The binder covered two neighbouring stretches of a HutD family protein from Microbacterium: a strand near the N-terminus, and a later loop running into another strand. This surface offered backbone for strand pairing and a hydrophobic patch bordered by charged side chains.

Target sequence: MTGDEPDAWKLSVARLTAPAPFSLFPGVHRTLVPWGGDIRLEIDGRTHDVRHGDAVRFSGQAQTHLVALDRPCHAVNLLASGSEPTLVTVAAGARFDDAAIALVTEASDVAARFDVIRLDPREPLPSIGVVVRFDGD

Starting minibinder, 82 residues: DILEVEIGDKTFEFDESKDKDKIPTIPTDAGTPIRFRYKGISFESPENPPFELIIQGRKNELWISIIDEEDNLPLTFRLKFN

The predicted pose of the binder on its target:
Amino acid sequence: MTGDEPDAWKLSVARLTAPAPFSLFPGVHRTLVPWGGDIRLEIDGRTHDVRHGDAVRFSGQAQTHLVALDRPCHAVNLLASGSEPTLVTVAAGARFDDAAIALVTEASDVAARFDVIRLDPREPLPSIGVVVRFDGD
Amino acid sequence: DILEVEIGDKTFEFDESKDKDKIPTIPTDAGTPIRFRYKGISFESPENPPFELIIQGRKNELWISIIDEEDNLPLTFRLKFN
Repeated sequence: MTGDEPDAWKLSVARLTAPAPFSLFPGVHRTLVPWGGDIRLEIDGRTHDVRHGDAVRFSGQAQTHLVALDRPCHAVNLLASGSEPTLVTVAAGARFDDAAIALVTEASDVAARFDVIRLDPREPLPSIGVVVRFDGD
Repeated sequence: DILEVEIGDKTFEFDESKDKDKIPTIPTDAGTPIRFRYKGISFESPENPPFELIIQGRKNELWISIIDEEDNLPLTFRLKFN
């Protein structure tokens, strides 16, 4: 994904097991949410401690390294060329005014881990997840 | 291996030996709930290369892929919304 596709966005889930550099993605904005553990990133020489479920936002051109993690976990990454969409952690039962794409991060009675759900407006999220939102206010 | 994928209220099966190079397009009707689930894939196995789940969005399409470290040909599904 590059900055040449203004309507396109990419969400990925990858396992984090060891310190490593991140790939560069020129022309995009990046949001990362760790799930299942806390991580430490170095982004353009600055340290960021990011807890499970919290988001960190940075330029796709930033020199970024995973420098520490307390346990193997996952990274949920959103790459976007514009200010939308955005990525947020959301509790079960939350509703949105606009359609959204949810990634379930913990299993429940009605959803499995890493189910991808398109939520219609006003539909409640069935389990905790990380949600790709489009700001339509 | 056979991968099971649930999309809405329907279940699809893909045989990796036969279906690996296909990119099926799945139309979605208005009002049909969309839930995409890969079955039988471990995202947490420490002994296997991790799978990466990728969702790419465009105006009325989603592209959903799973890629492992040893396979550069992803299993990809295209969902088209009306």

All structures and binding effects described here, however plausible, were computed rather than measured.

At the start, binder L53, I55 and G57 in strand 5 made backbone hydrogen bonds with target V13, L11 and W9. In strand 4, binder I34 and F36 paired with target R118 and V116. Each variant was built on the working design, meaning the best so far, and compared with it. All swaps were in the binder.

## Variant 1: R35Y and Q56R

Binder R35 lay against target D115 and I117, and binder Q56 against target K10. With these swaps, predicted binding went down sharply, and neither was kept. No reliable pose emerged. Removing a positive charge beside an aspartate and adding one beside a lysine could both have hurt.

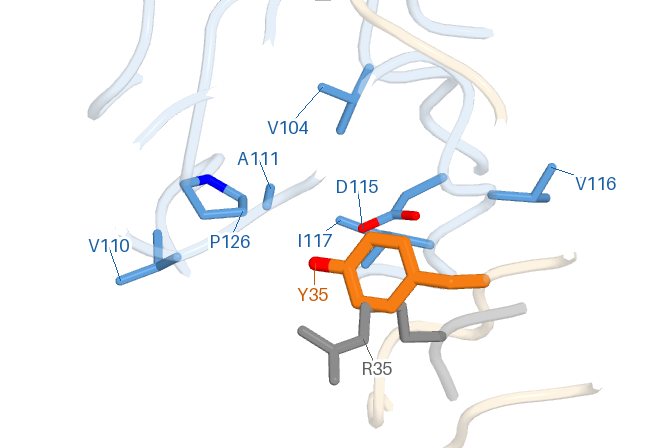
R35Y laid onto the earlier pose, with the old side chain gray, the new one orange, and target residues, including D115 and I117, blue. In every panel, a dashed line is a polar contact in that particular model; the text follows the consensus of the predictions, so the two can differ.

## Variant 2: E44I and F81M

Binder E44 formed a salt bridge with target R113, while binder F81 rested on target R118. The variant was predicted to bind about as well as the working design, which stayed in place. I44 touched target R113 and F114, and M81 still reached target R118. The pose shifted, with binder G31 replacing I34 as the backbone partner of target R118. The salt bridge appeared replaceable.

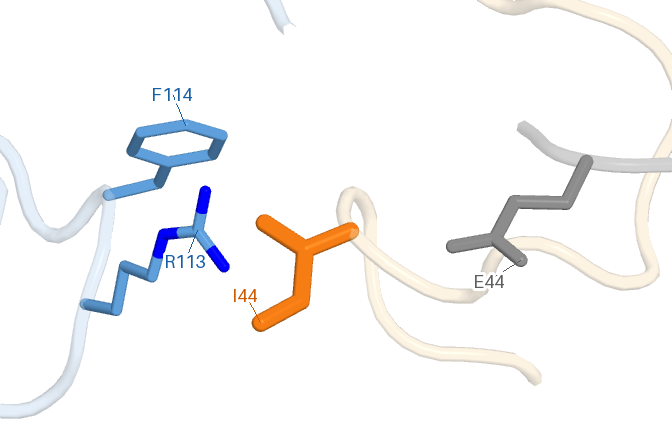
E44I beside target R113 and F114, with the old binder laid onto the new pose.

## Variant 3: R35L and L53W

Binder R35 contacted target D115 and I117; binder L53 both paired with and leaned on target V13. Under this variant, the modelled interaction was strongly disfavoured, and the swaps were dropped. The binder could not be placed with confidence. Tryptophan may have been too bulky for the leucine's site, though R35L could have contributed.

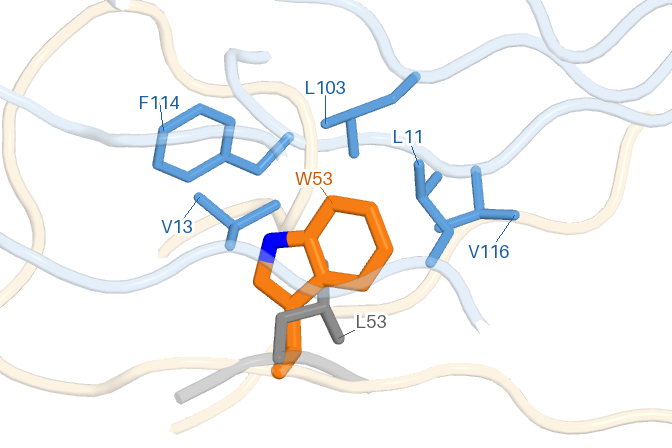
L53W on the earlier pose, among target L11, V13, L103, F114 and V116.

## Variant 4: T32Y and R37N

Binder T32 only grazed target R118, whereas binder R37 touched target A112 and formed a salt bridge with target D115. The prediction amounted to a large setback, so the working design stood. There was no dependable pose to inspect. Losing the salt bridge was a plausible cause, since asparagine is shorter and uncharged, but neither swap was tested alone.

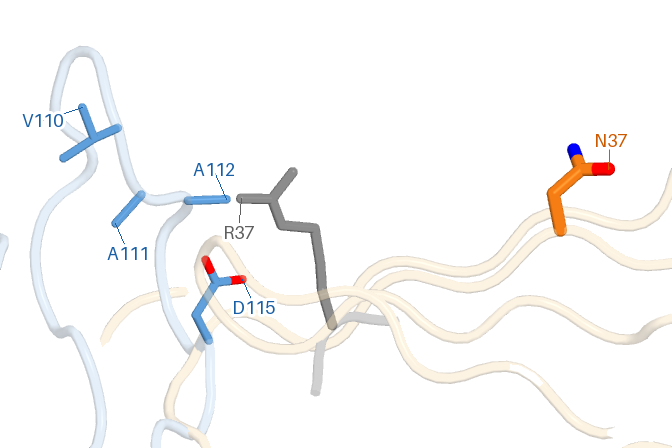
R37N on the earlier pose, near target A112 and D115.

## Variant 5: R35K and G57F

Binder R35 sat against target D115 and I117, and binder G57 shared a backbone hydrogen bond with target W9. Predicted affinity decreased steeply, and the pair was discarded. The pose was uncertain. Because lysine preserved the charge, suspicion fell mainly on placing a large ring where glycine had allowed a close approach.

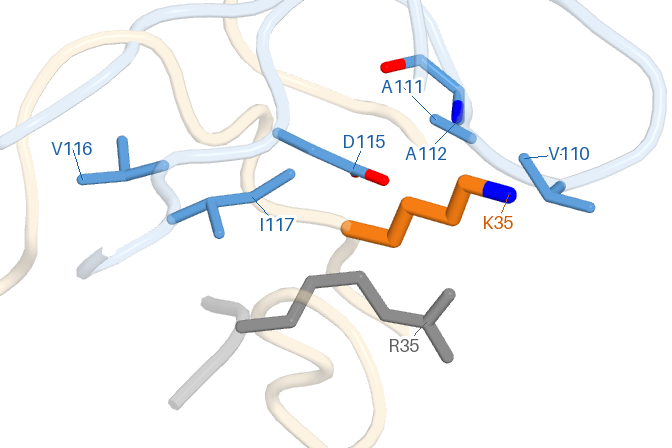
R35K on the earlier pose, near target A112, D115 and I117.

## Variant 6: F43M and L62A

Binder F43 touched target F114, and binder L62 touched target W9. Predicted binding stayed roughly level, and the swaps were not adopted. M43 reached target V13 and F114, A62 had no lasting contact, and the pose shifted to pair binder G31 with target R118. Methionine seemed an adequate hydrophobic substitute, with the leucine's contact either dispensable or compensated.

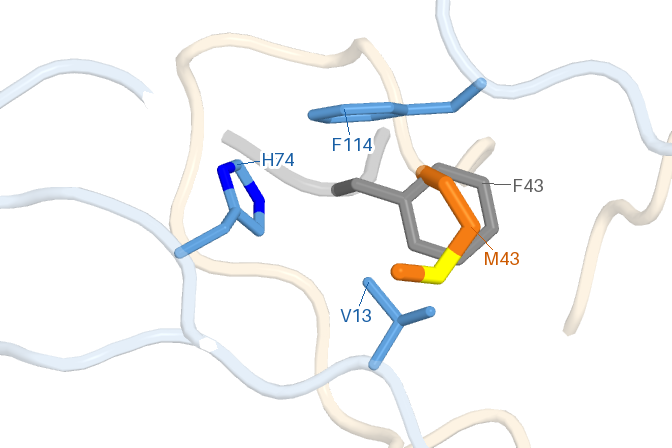
F43M with target V13, H74 and F114.

## Variant 7: T28A and Q56E

Binder T28 had no consistent contact with the target, while binder Q56 lay against target K10. This variant was a better predicted binder and became the working design, carrying both swaps forward.

A28 remained off the interface, and E56 stayed against target K10, where opposite charges may have helped, although no salt bridge appeared. The pose shifted: binder G31 took over from I34 in pairing with target R118, binder P33 settled on target D115 and I117, and binder F36 lost its backbone bond to target V116. Similar shifts had accompanied neutral results, so movement alone was an unlikely explanation.

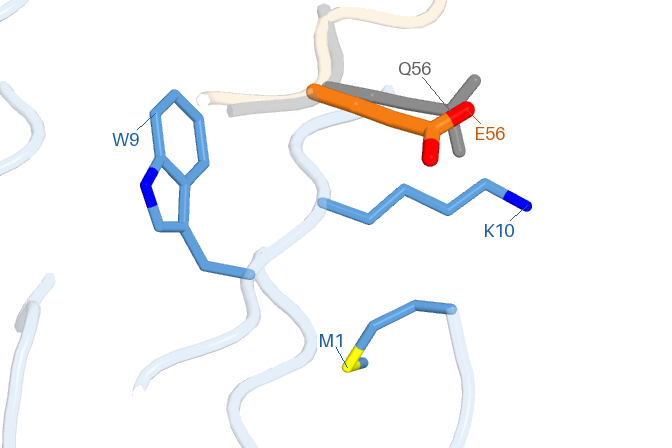
Q56E with target M1, W9 and K10.

## Variant 8: A30S and L53N

Binder A30 brushed target R118 and D120, and binder L53 held target V13 through backbone and side chain. The computed interaction was heavily disfavoured, and neither swap was retained. S30 gained hydrogen bonds to target R118 and D120, but N53 lost the backbone pairing and only skimmed target L11, S12 and V13. A polar amide in this hydrophobic site probably cost more than the new bonds returned.

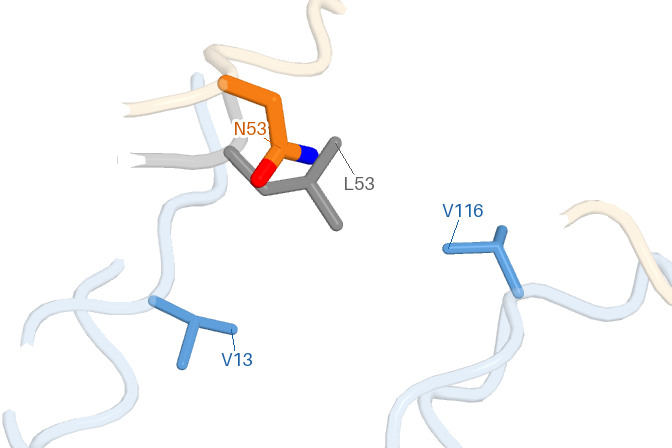
L53N with target V13 and V116.

## Variant 9: A30D and G57V

Binder A30 lightly touched target R118 and D120, and binder G57 now only grazed target W9. In sum, the pair was a major predicted setback and was set aside. No trustworthy pose was found. Branched valine may have crowded the strand pairing, or aspartate may have been repelled by target D120.

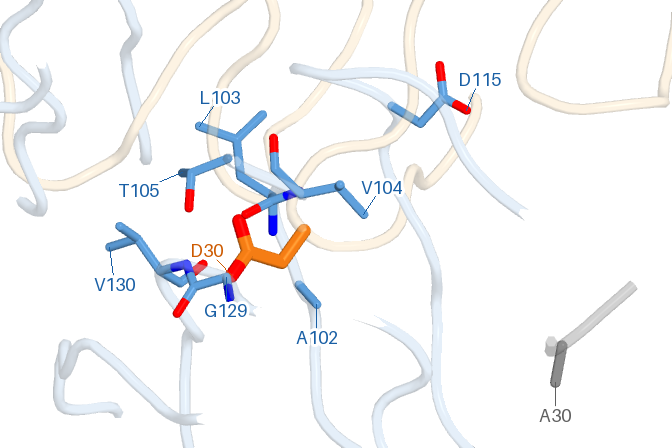
A30D on the earlier pose, with target residues including L103, V104, T105 and D115.

## Variant 10: R35V and F43L

Binder R35 now contacted target A112 and D115, and binder F43 contacted target V13 and F114. Predicted affinity was about maintained, leaving the working design unchanged. V35 still touched target D115, while L43 and binder F51 both met target F114. Arginine at position 35 thus seemed inessential in this pose, hinting that its partner swaps mattered in the earlier losses.

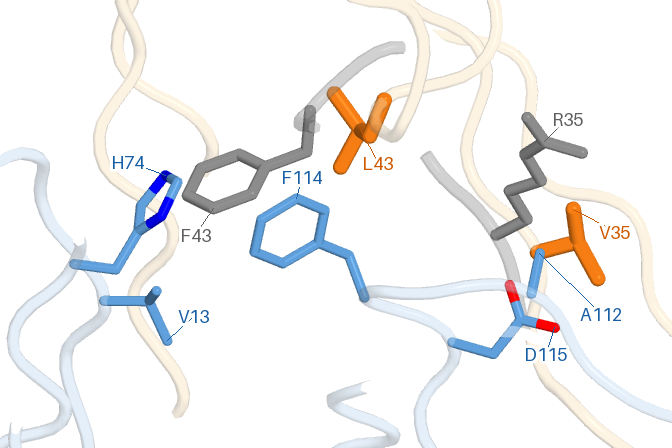
R35V and F43L with target V13, H74, A112, F114 and D115.

## Variant 11: E56Y and F81A

Binder E56 rested on target K10, and binder F81 on target R118. Modelled binding went down, so both original residues stayed. Y56 touched target M1 and K10, while A81 scarcely reached target R118. The lost negative charge, the lost bulk at position 81, or both could have outweighed the contacts gained elsewhere.

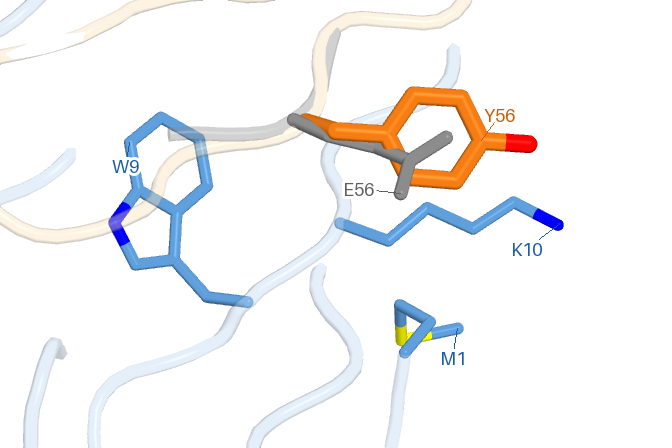
E56Y with target M1, W9 and K10.

## Variant 12: E44K and L53K

Binder E44 by now had only marginal contact with target R113; binder L53 remained paired with and nestled against target V13. The variant was predicted to be a far worse binder than the working design and was dropped. Its placement was unresolved. Burying a charge at position 53 was the likelier problem, though K44 might also have repelled target R113.

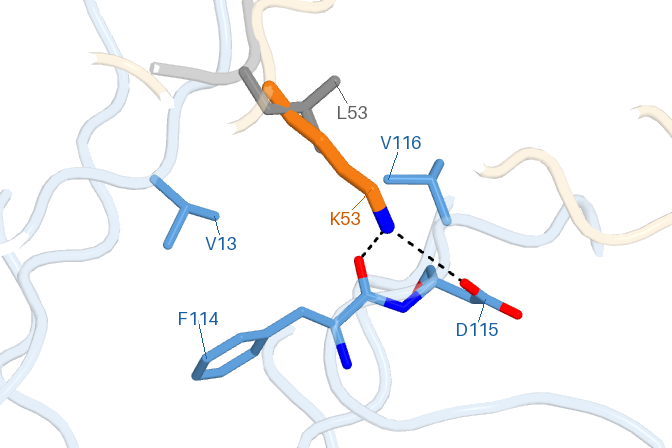
L53K with target V13, F114, D115 and V116.

## Variant 13: L53Q and L62M

Binder L53 engaged target V13, and binder L62 lay against target W9 and I101. Under these swaps, interaction was predicted to be strongly disfavoured, and the working design was retained. M62 preserved both contacts. Q53 kept the backbone bond to target V13 but lost the side-chain packing, and binder F36 came off target V116. This suggested that strand pairing needed the support of a well-fitted hydrophobic side chain.

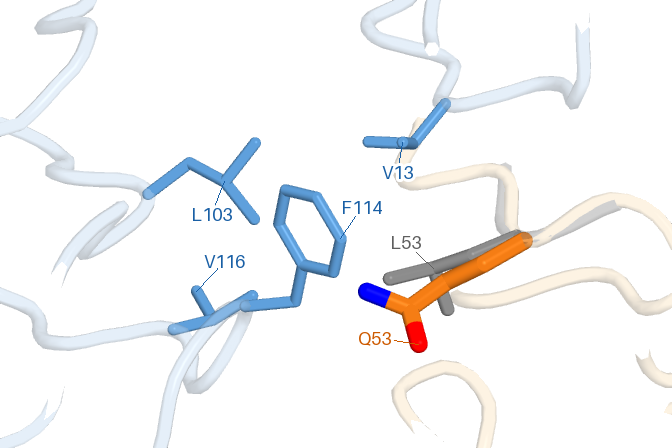
L53Q with target V13, L103, F114 and V116.

## Variant 14: T32A and E52K

Binder T32 skimmed target V116 and I117, and binder E52 leaned on target A14. The computed result was a setback, and the swaps went no further. The backbone of A32 formed hydrogen bonds with target R118 and D120, while K52 left target A14 and merely brushed target S12 and V13. That lost packing, or the charge reversal near an already basic strand, may have been responsible.

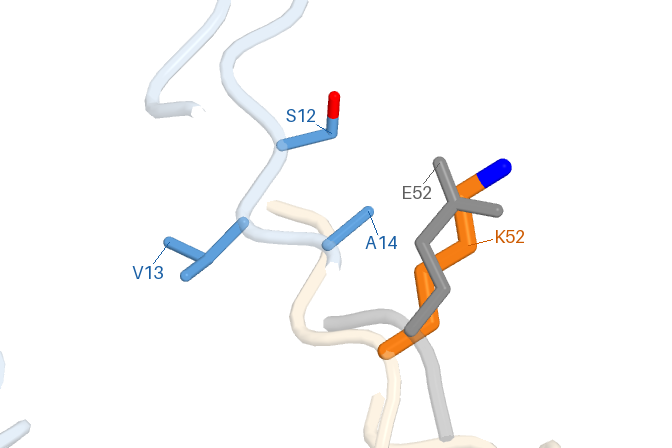
E52K with target S12, V13 and A14.

## Variant 15: P46E and R58Y

Neither binder P46, in a loop, nor binder R58, in strand 5, had a stable target contact. Predicted affinity increased, and both swaps entered the working design. E46 just reached target R113, Y58 made no regular contact, and binder E47 gained a backbone hydrogen bond to target R113. The contacts explained little. Removing proline may have let the loop adjust, and a more negative binder may have suited the target's nearby arginines.

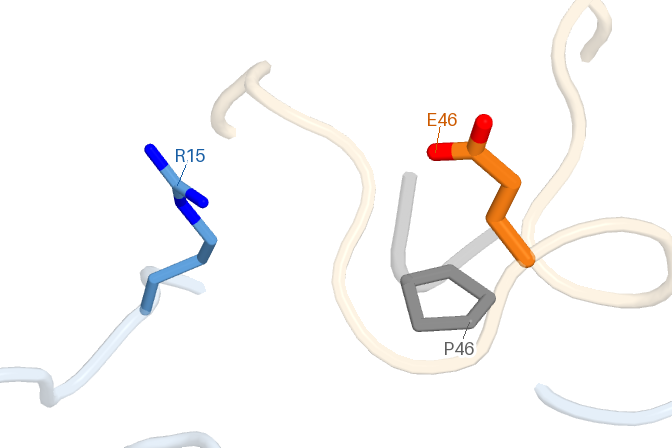
P46E with target R15.

## Variant 16: A30K and F51L

Binder A30 made glancing contact with target R118 and D120, as did binder F51 with target V13. Expected binding stayed about where it was, and the swaps were not carried forward. K30 lay against target R118 and D120, while L51 remained at the fringe of target V13. Attraction to the aspartate may have been offset by repulsion from the arginine.

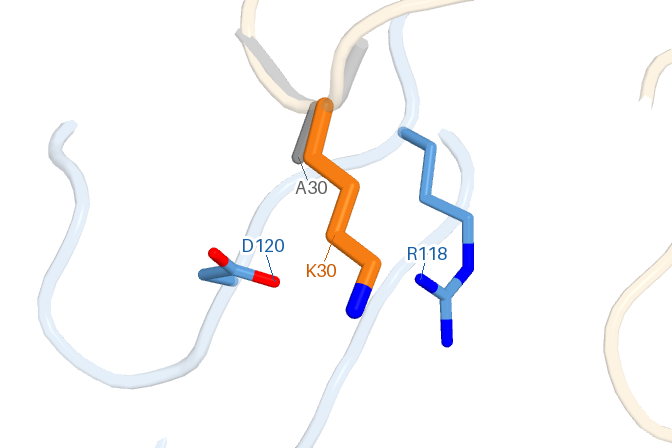
A30K with target R118 and D120.

## Variant 17: G31D and I34L

Binder G31 paired with the backbone of target R118, while binder I34 now paired with and rested on target V116. The variant was a much worse binder in the prediction and was rejected. D31 lost the backbone bond and hardly touched target R118 and D120, while L34 moved over to target R118. The loop may have needed glycine's flexibility, or the strand may have preferred isoleucine's branching.

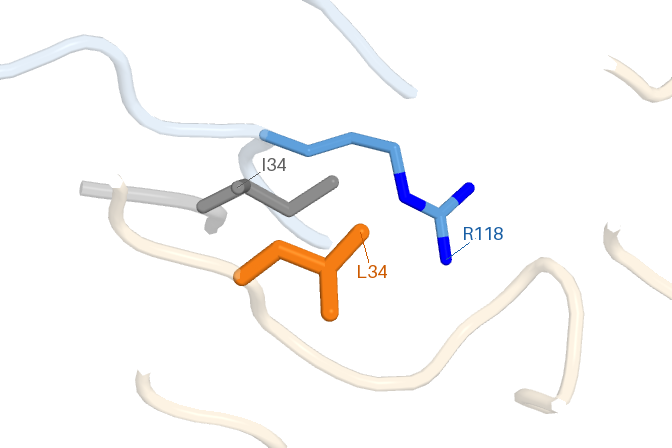
I34L beside target R118, with the old binder laid onto the new pose.

## Variant 18: P33S and G57Q

Binder P33 covered target D115 and I117, and binder G57 again had its backbone bond to target W9. The modelled interaction was greatly disfavoured, and neither swap was kept. S33 only grazed target V116 and I117. Q57 preserved the bond and lay against target W9, but binder F43 lost a hydrogen bond to target R113, and binder L62 left target I101. Losing proline's packing and rigidity was one plausible cause; replacing glycine was another.

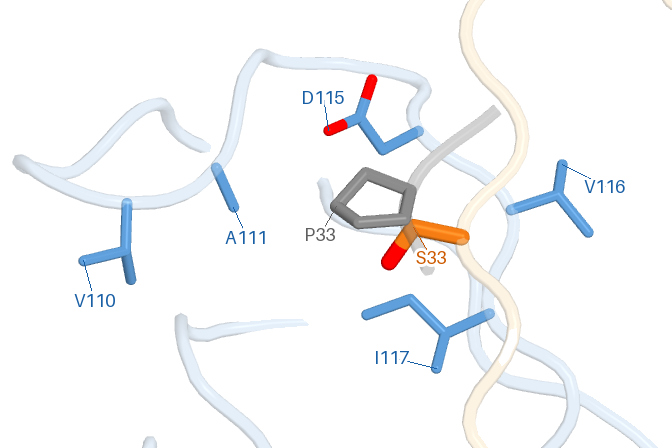
P33S with target residues including D115, V116 and I117.

## The resulting design

The best design overall was variant 15, which carried T28A, P46E, Q56E and R58Y. It had a confidently modelled interface and was predicted to bind far better than the starting design.

Final sequence: DILEVEIGDKTFEFDESKDKDKIPTIPADAGTPIRFRYKGISFESEENPPFELIIEGYKNELWISIIDEEDNLPLTFRLKFN

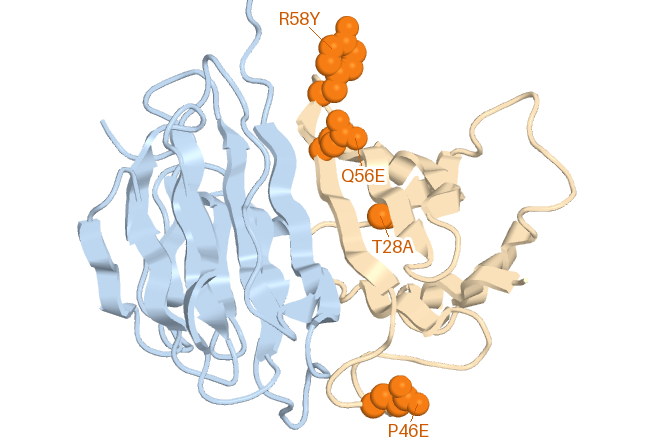
The whole final complex, with the target pale blue, the binder pale orange, and side chains that differ from the start as orange spheres.

The predictions favoured backbone pairing along both target strands, supported by hydrophobic side chains. On one side, binder L53, I55 and G57 paired with target V13, L11 and W9. On the other, binder G31 and I34 paired with target R118 and V116, with binder P33 and F36 packed alongside. Binder I55 and F36 were never varied, and all swaps came in pairs, so preferences at single positions remained inferences.

Around this core, the predictions favoured acidic binder residues near the target's basic ones: E56 by target K10, E46 near target R113, and the untested E69 in a salt bridge with target R15. Glutamate also looked preferable to lysine at binder position 52. There was latitude elsewhere in the binder, with methionine or leucine tolerated at 43, methionine at 81, valine at 35 and alanine at 62.

The predictions argued against polar, charged or much larger residues at binder position 53, and against replacing G57, since every such variant fared far worse. Single variants also counselled care with binder G31, P33 and R37, and with shrinking F81. Above all, they favoured keeping leucine at 53 and the glycines at the ends of the paired segments, ahead of adding hydrogen bonds at the rim.